The target here is an XRE family transcriptional regulator from *Streptococcus*, and the sequence may be only one domain of it. Regulators of this family typically bind DNA through a helix-turn-helix. The binder is a nanobody. Its residues are counted straight along the chain, not by an antibody numbering scheme.

Target sequence: MTKTAPNRIKALRKEAGLTQQALADHLGLNRQAISSWERGVNSLRVDHAEKVGQFFRVSAGYVLGLTMDKTDHGLRKR

Starting nanobody: QVQLAESGGGLVQAGGSLRLSCAASGRISDFLVMGWFRQAPGKERDFVAGIFTGTGSTYYADSVKGRFTITRDNYKNTLYLQMDSLKPEDTAVYYCKGYSPSTRFSPPSSVWGQGTLVTVSS

Structure prediction before any mutation:
């Protein structure tokens, strides 16, 4: 389990105003996978944390709960 | 910062319809996701409907699915909520929300409107 600190998927999703199904559909993921990660019943893999982080513009480490640093390096875009 | 302003609320009989508007002071395409939320007296703010601004894909709370329709007009920079078959339990202050991901050194953020009251009488 990756739950020393909870992963941040639920918090990120709710801040954006997304349902689990909407997030899953948009990312090409299974809603049940998102639900499992939010409930802490399955480990969140790094490749999925990266996909989630790319959408929310945060690092995979932040998504995984491994850091408090939201930065995904090179964030200045415009 | 883009500002959001809701309008179109009012008093309506059960079974009736209302259309809410949310005018943005800037481009709504700069948000990643926009949506409508509502707050009944003494309750927390609940999700109603959302839209991905890039694709136009929509999603709804189960309680409003089939009765409410979210749309947007990128030319007018306005988000809409068409509310049909209204019920007394739809009575609430309705809020428009825009979500911006980080695009520079700015963190992800949400922008909210001031709210518009919808009252559905039985």
């Amino acid at each position: 389990m990756t739950k020393t600190a909870p992963n941040r998927i639920k918090a990120l999703r709710k801040e954006a105003g997304l349902t689990q199904q909407a997030l899953a559909d948009h990312l090409g993921l299974n809603r049940q996978a998102i639900s499992s990660w939010e409930r802490g019943v399955n480990s969140l893999r790094v490749d999925h944390a990266e996909k989630v982080g790319q959408f929310f513009r945060v690092s995979a480490g932040y998504v995984l709960g491994l850091t408090m640093d939201k930065t995904d390096h090179g964030l200045r875009k415009r | 910062q883009v500002q959001l302003a809701e309008s179109g609320g009012g008093l309506v009989q059960a079974g009736g319809s209302l259309r809410l508007s949310c005018a943005a002071s800037g481009r709504i395409s700069d948000f990643l996701v926009m949506g409508w939320f509502r707050q009944a007296p003494g309750k927390e703010r609940d999700f109603v409907a959302g839209i991905f601004t890039g694709t136009g894909s929509t999603y709804y709370a189960d309680s409003v699915k089939g009765r409410f329709t979210i749309t947007r007009d990128n030319y007018k920079n306005t988000l809409y909520l068409q509310m049909d078959s209204l019920k007394p339990e739809d009575t609430a202050v309705y809020y428009c929300k825009g979500y911006s991901p980080s695009t520079r050194f700015s963190p992800p953020s949400s922008v909210w409107g001031q709210g518009t009251l919808v009252t559905v009488s039985s």

Structures and outcomes alike are computed, not measured: a model scored each predicted interface, and the binding changes come from those scores. Whether any of these designs really binds is unknown.

In the starting model, the nanobody sits on two neighboring parts of the target. One is the helix end and loop running from K14 to T19, with A22 and H26 on the next helix. The other is F55 and F56 at a helix end, followed by R57 in a loop. From CDR1, L32 rests on the target's F55 and V33 on its L18. From CDR2, F52 covers L18, A22, H26 and F55, while Y59 packs around G17, L18, T19 and A22 and hydrogen-bonds to the backbone of G17. F47, a framework residue, touches T19. CDR3 covers the rest: K97 and S110 hydrogen-bond to the backbone of E15, Y99 lies on E15 and A16, P101 packs against R57, and the backbone of S102 hydrogen-bonds to R57.

Each round below mutates the running best, meaning the best design up to that point.

### Round 1: L32I/S110F

L32 in CDR1 packed against the target's F55. S110, late in CDR3, used its side chain to hydrogen-bond to the backbone of E15. The first mutation kept a greasy side chain of similar size, and the second replaced a small polar one with a large aromatic.

The pair ranked far lower, so the starting design stayed the running best. I32 still packed on F55, and F110 packed on E15. Phenylalanine can't make the serine's side-chain hydrogen bond, which may have contributed, but the two mutations weren't separated.

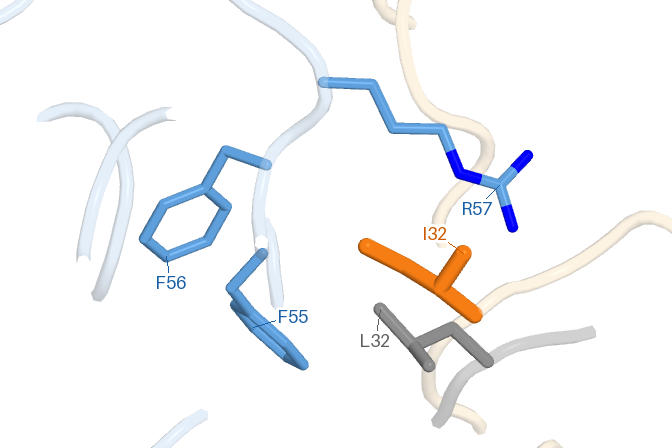
Close-up of L32I, with the old side chain in gray, the new one in orange and the target's F55, F56 and R57 in blue. In every panel, a dashed line is a polar contact in that particular model; the text counts only contacts that most of the models share.

### Round 2: F52Y/Y99G

F52 in CDR2 packed on the target's L18, A22, H26 and F55, and Y99 in CDR3 packed on E15 and A16. One mutation added a hydroxyl to the ring at 52, while the other removed the side chain at 99.

Together they were predicted to be severely damaging, and neither was kept. The model no longer gave a pose it could trust, so there are no new contacts to read. Glycine has no side chain with which to replace the tyrosine's packing, a likely part of the loss.

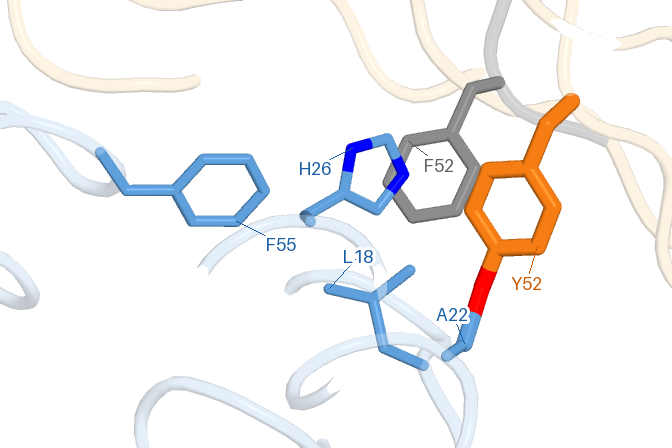
Close-up of F52Y with the target's L18, A22, H26 and F55.

### Round 3: D30N/Y99K

D30 in CDR1 had no steady contact with the target. Y99 still lay on the target's E15 and A16. The first mutation removed a negative charge, and the second swapped an aromatic ring for a flexible, positively charged chain.

Predicted binding was far weaker, and the starting design carried on. The interface again couldn't be placed with confidence. Lysine might have been expected to suit the acidic E15, but any such attraction evidently didn't make up for what the pair lost.

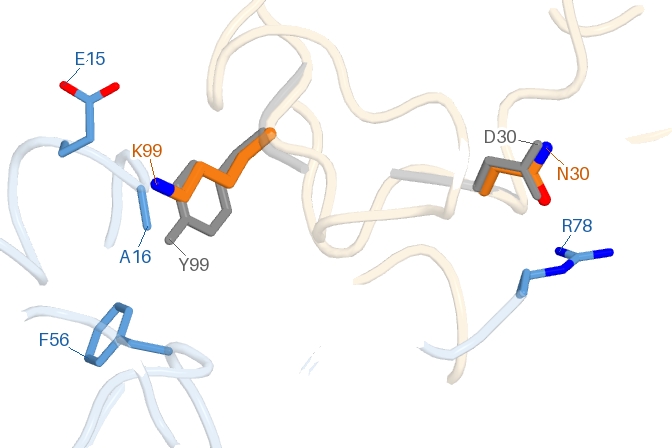
Close-up of Y99K and D30N, laid onto the earlier design's pose, with the target's E15, A16, F56 and R78.

### Round 4: Y99W

This was a single mutation at the same CDR3 position, where Y99 packed on the target's E15 and A16. It exchanged one aromatic side chain for a larger one.

The mutation ranked higher and became the new running best. W99 kept E15 and A16 and also reached F55 and F56. The likely reason is size: tryptophan offers more aromatic surface to the two phenylalanines.

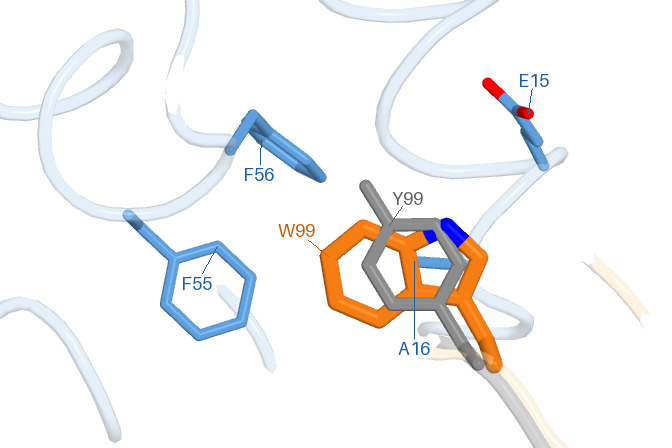
Close-up of Y99W with the target's E15, A16, F55 and F56.

### Round 5: F52V/P101Y

F52 covered the target's L18, A22, H26 and F55, and P101 in CDR3 packed on R57. The mutations put a much smaller greasy side chain at 52 and a large aromatic at 101.

Predicted binding was drastically reduced, and the running best was unchanged. No reliable pose came out. Valine is probably too small to cover what phenylalanine did, though P101Y may share the blame.

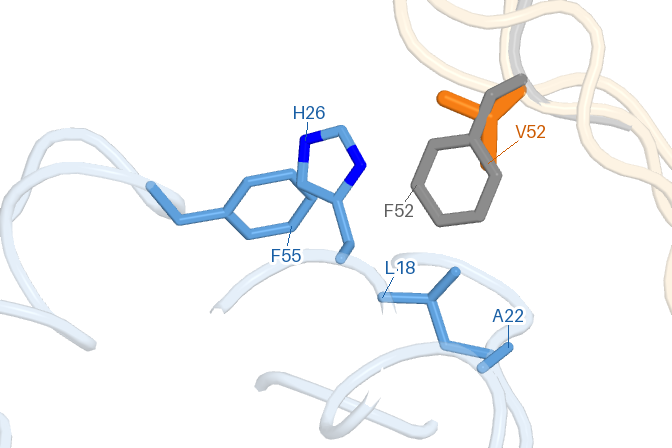
Close-up of F52V, laid onto the earlier design's pose, with the target's L18, A22, H26 and F55.

### Round 6: Y59V/W99V

Y59 in CDR2 hydrogen-bonded to the backbone of the target's G17 and packed on G17, L18, T19 and A22. W99 packed on E15, A16, F55 and F56. Both became valine.

This pair ranked far lower and was dropped. The model lost confidence in the pose altogether. Two large aromatic side chains went at once, and valine can't make the hydrogen bond that Y59 made, so a heavy loss is unsurprising, but the shares can't be divided.

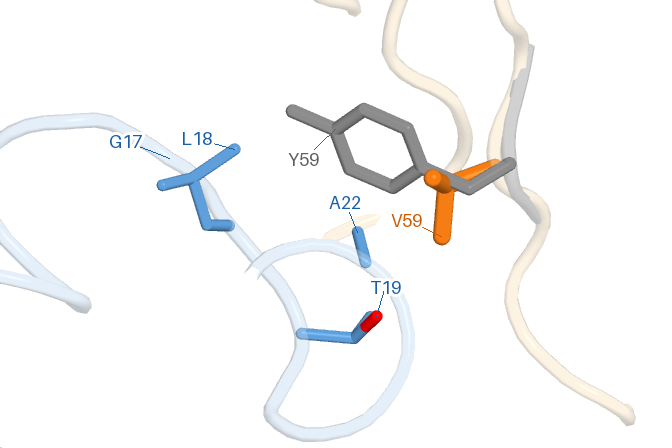
Close-up of Y59V, laid onto the earlier design's pose, with the target's G17, L18, T19 and A22.

### Round 7: W99Y/S110T

W99 packed on the target's E15, A16, F55 and F56, and S110 hydrogen-bonded to the backbone of E15. Here 99 went back to tyrosine, and 110 gained a methyl group while keeping its hydroxyl.

The pair was predicted to be damaging, though not among the heaviest losses, and W99 with S110 stayed in place. Y99 touched only E15 and A16, and T110 had just a marginal contact with E15. Losing the reach to F55 and F56 fits the drop and mirrors round 4.

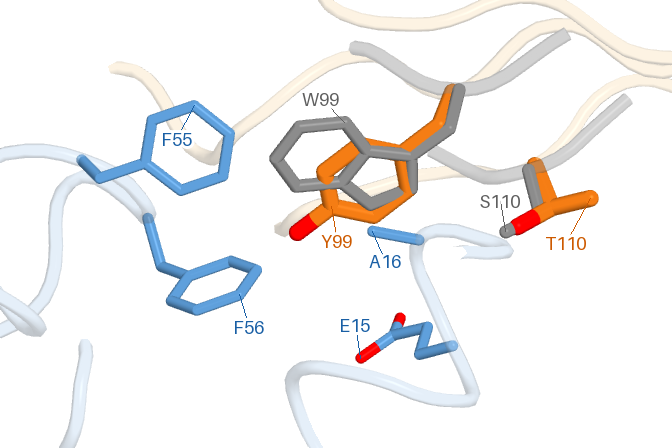
Close-up of W99Y and S110T with the target's E15, A16, F55 and F56.

### Round 8: F52W/S110R

F52 still packed on the target's L18, A22, H26 and F55, and S110 still hydrogen-bonded to the backbone of E15. The mutations brought a bigger aromatic at 52 and a long, positively charged side chain at 110.

Predicted binding was much weaker, so the running best stood. R110 did form a salt bridge with E15, but W52 lost A22, the pose shifted, and the backbone hydrogen bond from S102 to R57 disappeared. One new charge pair apparently didn't pay for the rearrangement.

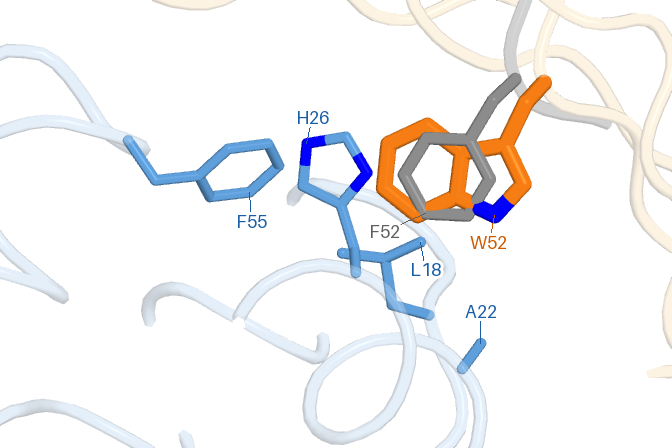
Close-up of F52W with the target's L18, A22, H26 and F55.

### Round 9: F52L

This time position 52 was changed alone. F52 packed on the target's L18, A22, H26 and F55, and leucine is also greasy but has no ring.

It ranked far lower and wasn't carried forward. L52 kept L18 and F55 but lost A22 and H26. The smaller, non-aromatic side chain probably covers too little of this patch, and with no second mutation, the loss belongs to position 52.

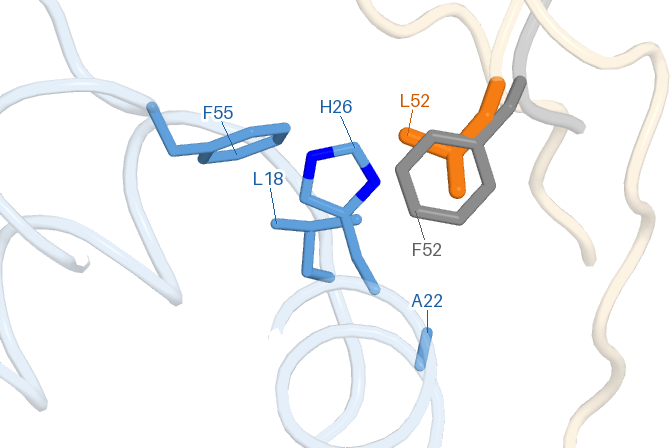
Close-up of F52L with the target's L18, A22, H26 and F55.

### Round 10: S102P/S110V

The backbone of S102 hydrogen-bonded to the target's R57, and the side chain of S110 hydrogen-bonded to the backbone of E15. Both serines sit in CDR3, and both were replaced by nonpolar residues.

The pair was predicted to be advantageous and became the new running best. P102 packed on R57 and V110 on E15, replacing both hydrogen bonds, while W99 gained a hydrogen bond to E15. That new bond may help explain the gain, but the credit can't be split between the two mutations.

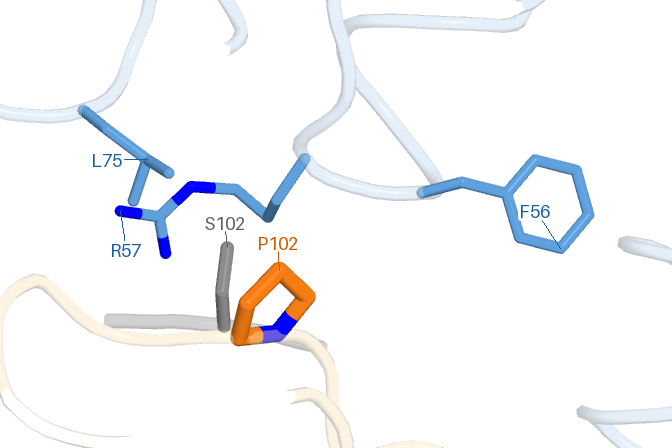
Close-up of S102P with the target's F56, R57 and L75.

### Round 11: L32F/F52W

L32 packed on the target's F55, and F52 on L18, A22, H26 and F55. Both positions received a larger aromatic.

Predicted binding was reduced, and the running best was kept. F32 packed on R57 instead of F55, W52 again missed A22, and W99 lost its hydrogen bond to E15. The extra bulk seems to have disturbed contacts that were already in place.

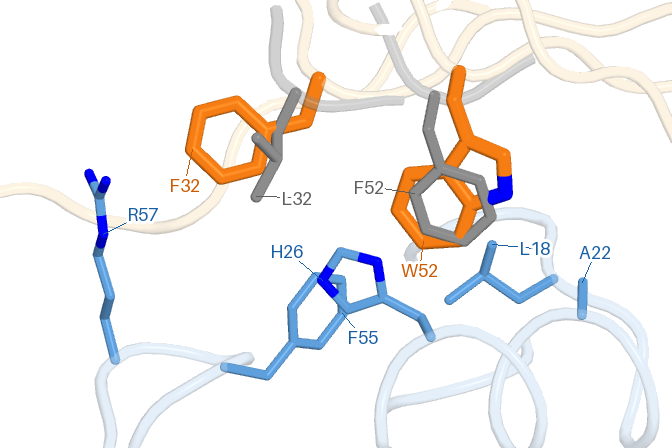
Close-up of F52W and L32F with the target's L18, A22, H26, F55 and R57.

### Round 12: L32V/K97R

L32 packed on the target's F55. K97, early in CDR3, by now hydrogen-bonded to the backbone of both K14 and E15. The mutations trimmed the greasy side chain at 32 and exchanged one positively charged residue for another at 97.

The double mutant ranked higher and replaced the running best. V32 stayed on F55, while R97 hydrogen-bonded to the backbone of E15 and A16. Arginine has more hydrogen-bonding groups than lysine, which may help, but either mutation could be responsible.

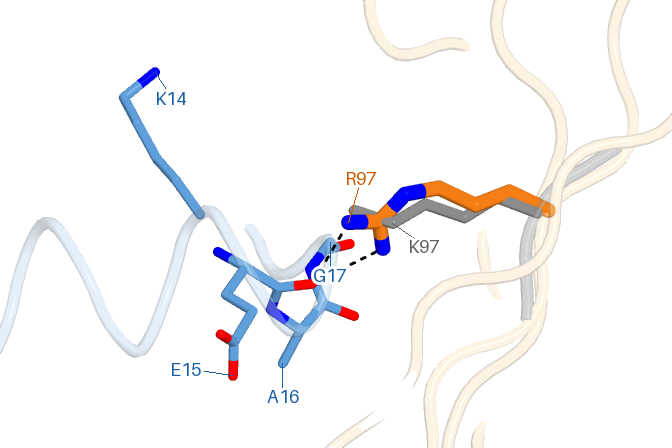
Close-up of K97R with the target's K14, E15, A16 and G17.

### Round 13: W99F/V110N

W99 hydrogen-bonded to the target's E15 and packed on E15, A16, F55 and F56. V110 had only a slight contact with E15. The mutations kept a ring at 99 without the tryptophan's polar NH, and put a polar side chain at 110.

Predicted binding collapsed, and the running best didn't change. No dependable pose was found. Phenylalanine can't replace the side-chain hydrogen bond of W99, a plausible contributor, with V110N as the other suspect.

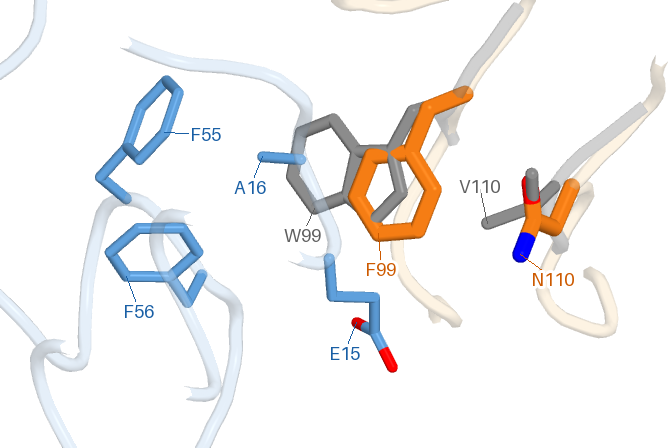
Close-up of W99F and V110N, laid onto the earlier design's pose, with the target's E15, A16, F55 and F56.

### Round 14: P102S/T103S

P102 packed on the target's R57, and its neighbor T103 only grazed the same residue. Both became serine, which returned 102 to its original identity.

The pair was predicted to be tolerated, with binding essentially unchanged, and the running best was kept. S102 hydrogen-bonded to R57 through its backbone again, while S103 had no steady contact. One kind of contact with R57 seems to have stood in for the other.

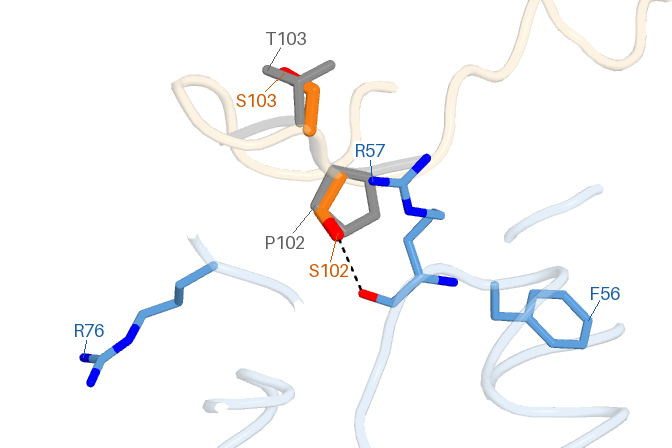
Close-up of P102S and T103S with the target's F56, R57 and R76.

### Round 15: R104G

R104, also in CDR3, had no steady contact with the target. The mutation removed its entire side chain, charge included.

Predicted binding was about the same, so the running best kept R104. G104 made no steady contact either, which fits a side chain that contributes little here.

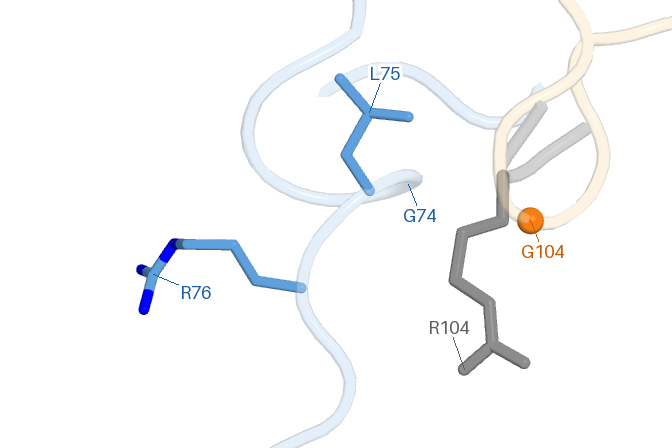
Close-up of R104G with the target's G74, L75 and R76.

### Round 16: P101K/T103A

P101 packed on the target's R57, with T103 grazing it. The mutations put a positive charge at 101 and removed the hydroxyl at 103.

The pair ranked lower and was set aside. K101 had no steady contact, A103 still only grazed R57, and W99 lost its hydrogen bond to E15. Lysine and R57 are both positively charged, so repulsion is a reasonable guess.

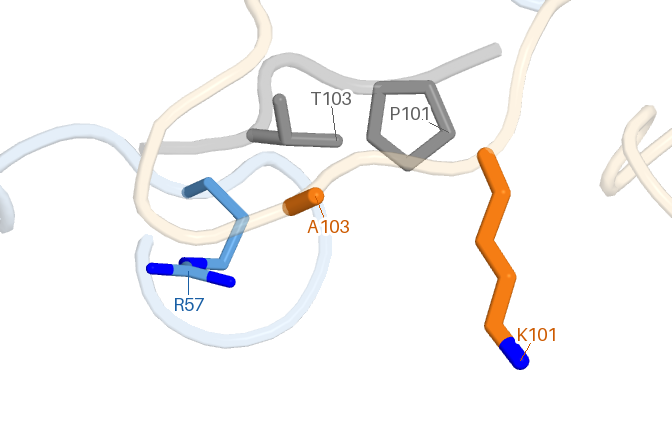
Close-up of P101K and T103A, with the old binder laid onto the new pose and the target's R57 shown.

### Round 17: Y59V

Y59 was changed alone this time. It hydrogen-bonded to the backbone of the target's G17 and packed on L18, T19 and A22.

The mutation was predicted to be highly damaging, and Y59 stayed. V59 packed on A22 and H26, and the whole pose moved: V32 left F55 for R57, V33 lost L18, and F52 lost A22. Valine has neither the ring nor the hydroxyl, so Y59 probably helps hold the binding pose.

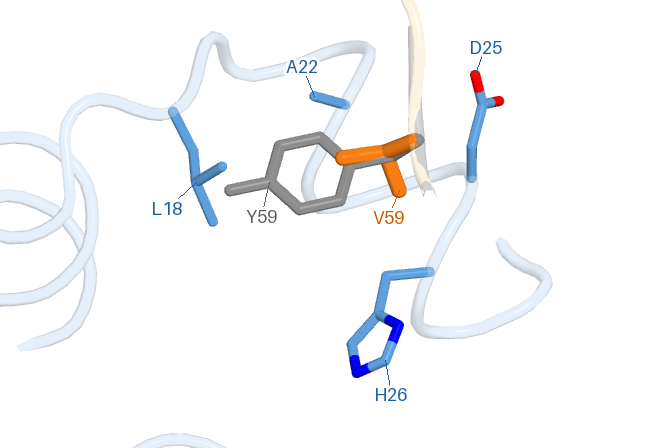
Close-up of Y59V, with the old binder laid onto the new pose and the target's L18, A22, D25 and H26 shown.

### Round 18: R97G/R104K

R97 hydrogen-bonded to the backbone of the target's E15 and A16, while R104 had no steady contact. The first mutation removed a side chain, and the second kept the positive charge.

Predicted binding was far weaker, and the running best stood. The pose could no longer be trusted. Losing the hydrogen bonds of R97 is the likelier cause, since removing the side chain at 104 had cost nothing in round 15, but R104K wasn't tested alone.

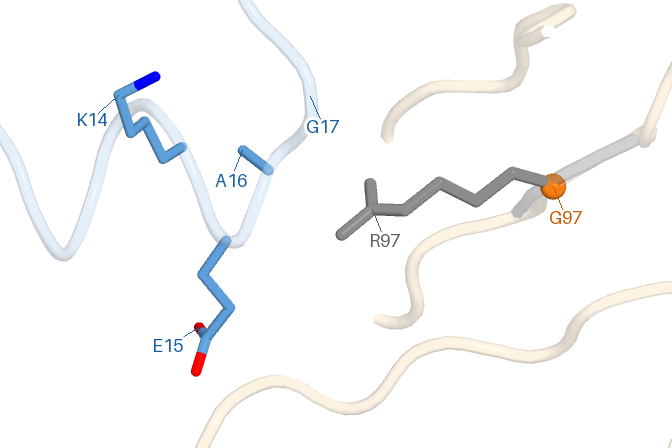
Close-up of R97G, laid onto the earlier design's pose, with the target's K14, E15, A16 and G17.

### The final design

The best design overall was the one from round 12. It differs from the start by L32V, K97R, Y99W, S102P and S110V, and it ranked far higher than the start, with a confidently predicted interface.

Final nanobody: QVQLAESGGGLVQAGGSLRLSCAASGRISDFVVMGWFRQAPGKERDFVAGIFTGTGSTYYADSVKGRFTITRDNYKNTLYLQMDSLKPEDTAVYYCRGWSPPTRFSPPSVVWGQGTLVTVSS

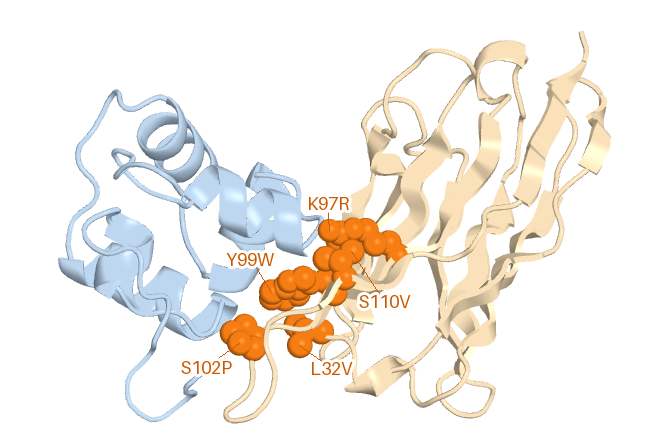
The whole final complex, with the target in pale blue, the binder in pale orange and the side chains that differ from the start as orange spheres.

### What this target wants from a binder

The predictions favor a nanobody that fills the greasy patch formed by the target's L18, A22, H26 and F55, then anchors itself to the backbone nearby.

Position 52 wants phenylalanine. Leucine alone was strongly damaging, and tyrosine, valine and tryptophan all appeared in losing pairs. Position 59 wants tyrosine, which combines packing with a hydrogen bond to the backbone of G17. Valine, the only replacement tried, was costly even by itself.

Position 99 favors tryptophan, which reaches F55 and F56 as well as E15 and A16. Tyrosine is the weaker alternative, and glycine, lysine, valine and phenylalanine all came in pairs that lost heavily. Position 97 appears to need a long side chain that can hydrogen-bond to the backbone around E15. Lysine and arginine both did so, while glycine came in a failing pair.

The evidence is softer elsewhere. At 32, a modest greasy side chain seems to suit F55: valine came in a winning pair, isoleucine and phenylalanine in losing ones. At 110, valine was part of a gain, while phenylalanine, threonine, arginine and asparagine were all in losing pairs. Near R57, proline at 101 looks worth keeping and added positive charge looks risky, while 102 accepts proline or serine and 104 seems free to vary.

Above all, the predictions advise against shrinking the aromatics at 52, 59 and 99, and against counting on a new charge pair to make up for lost packing.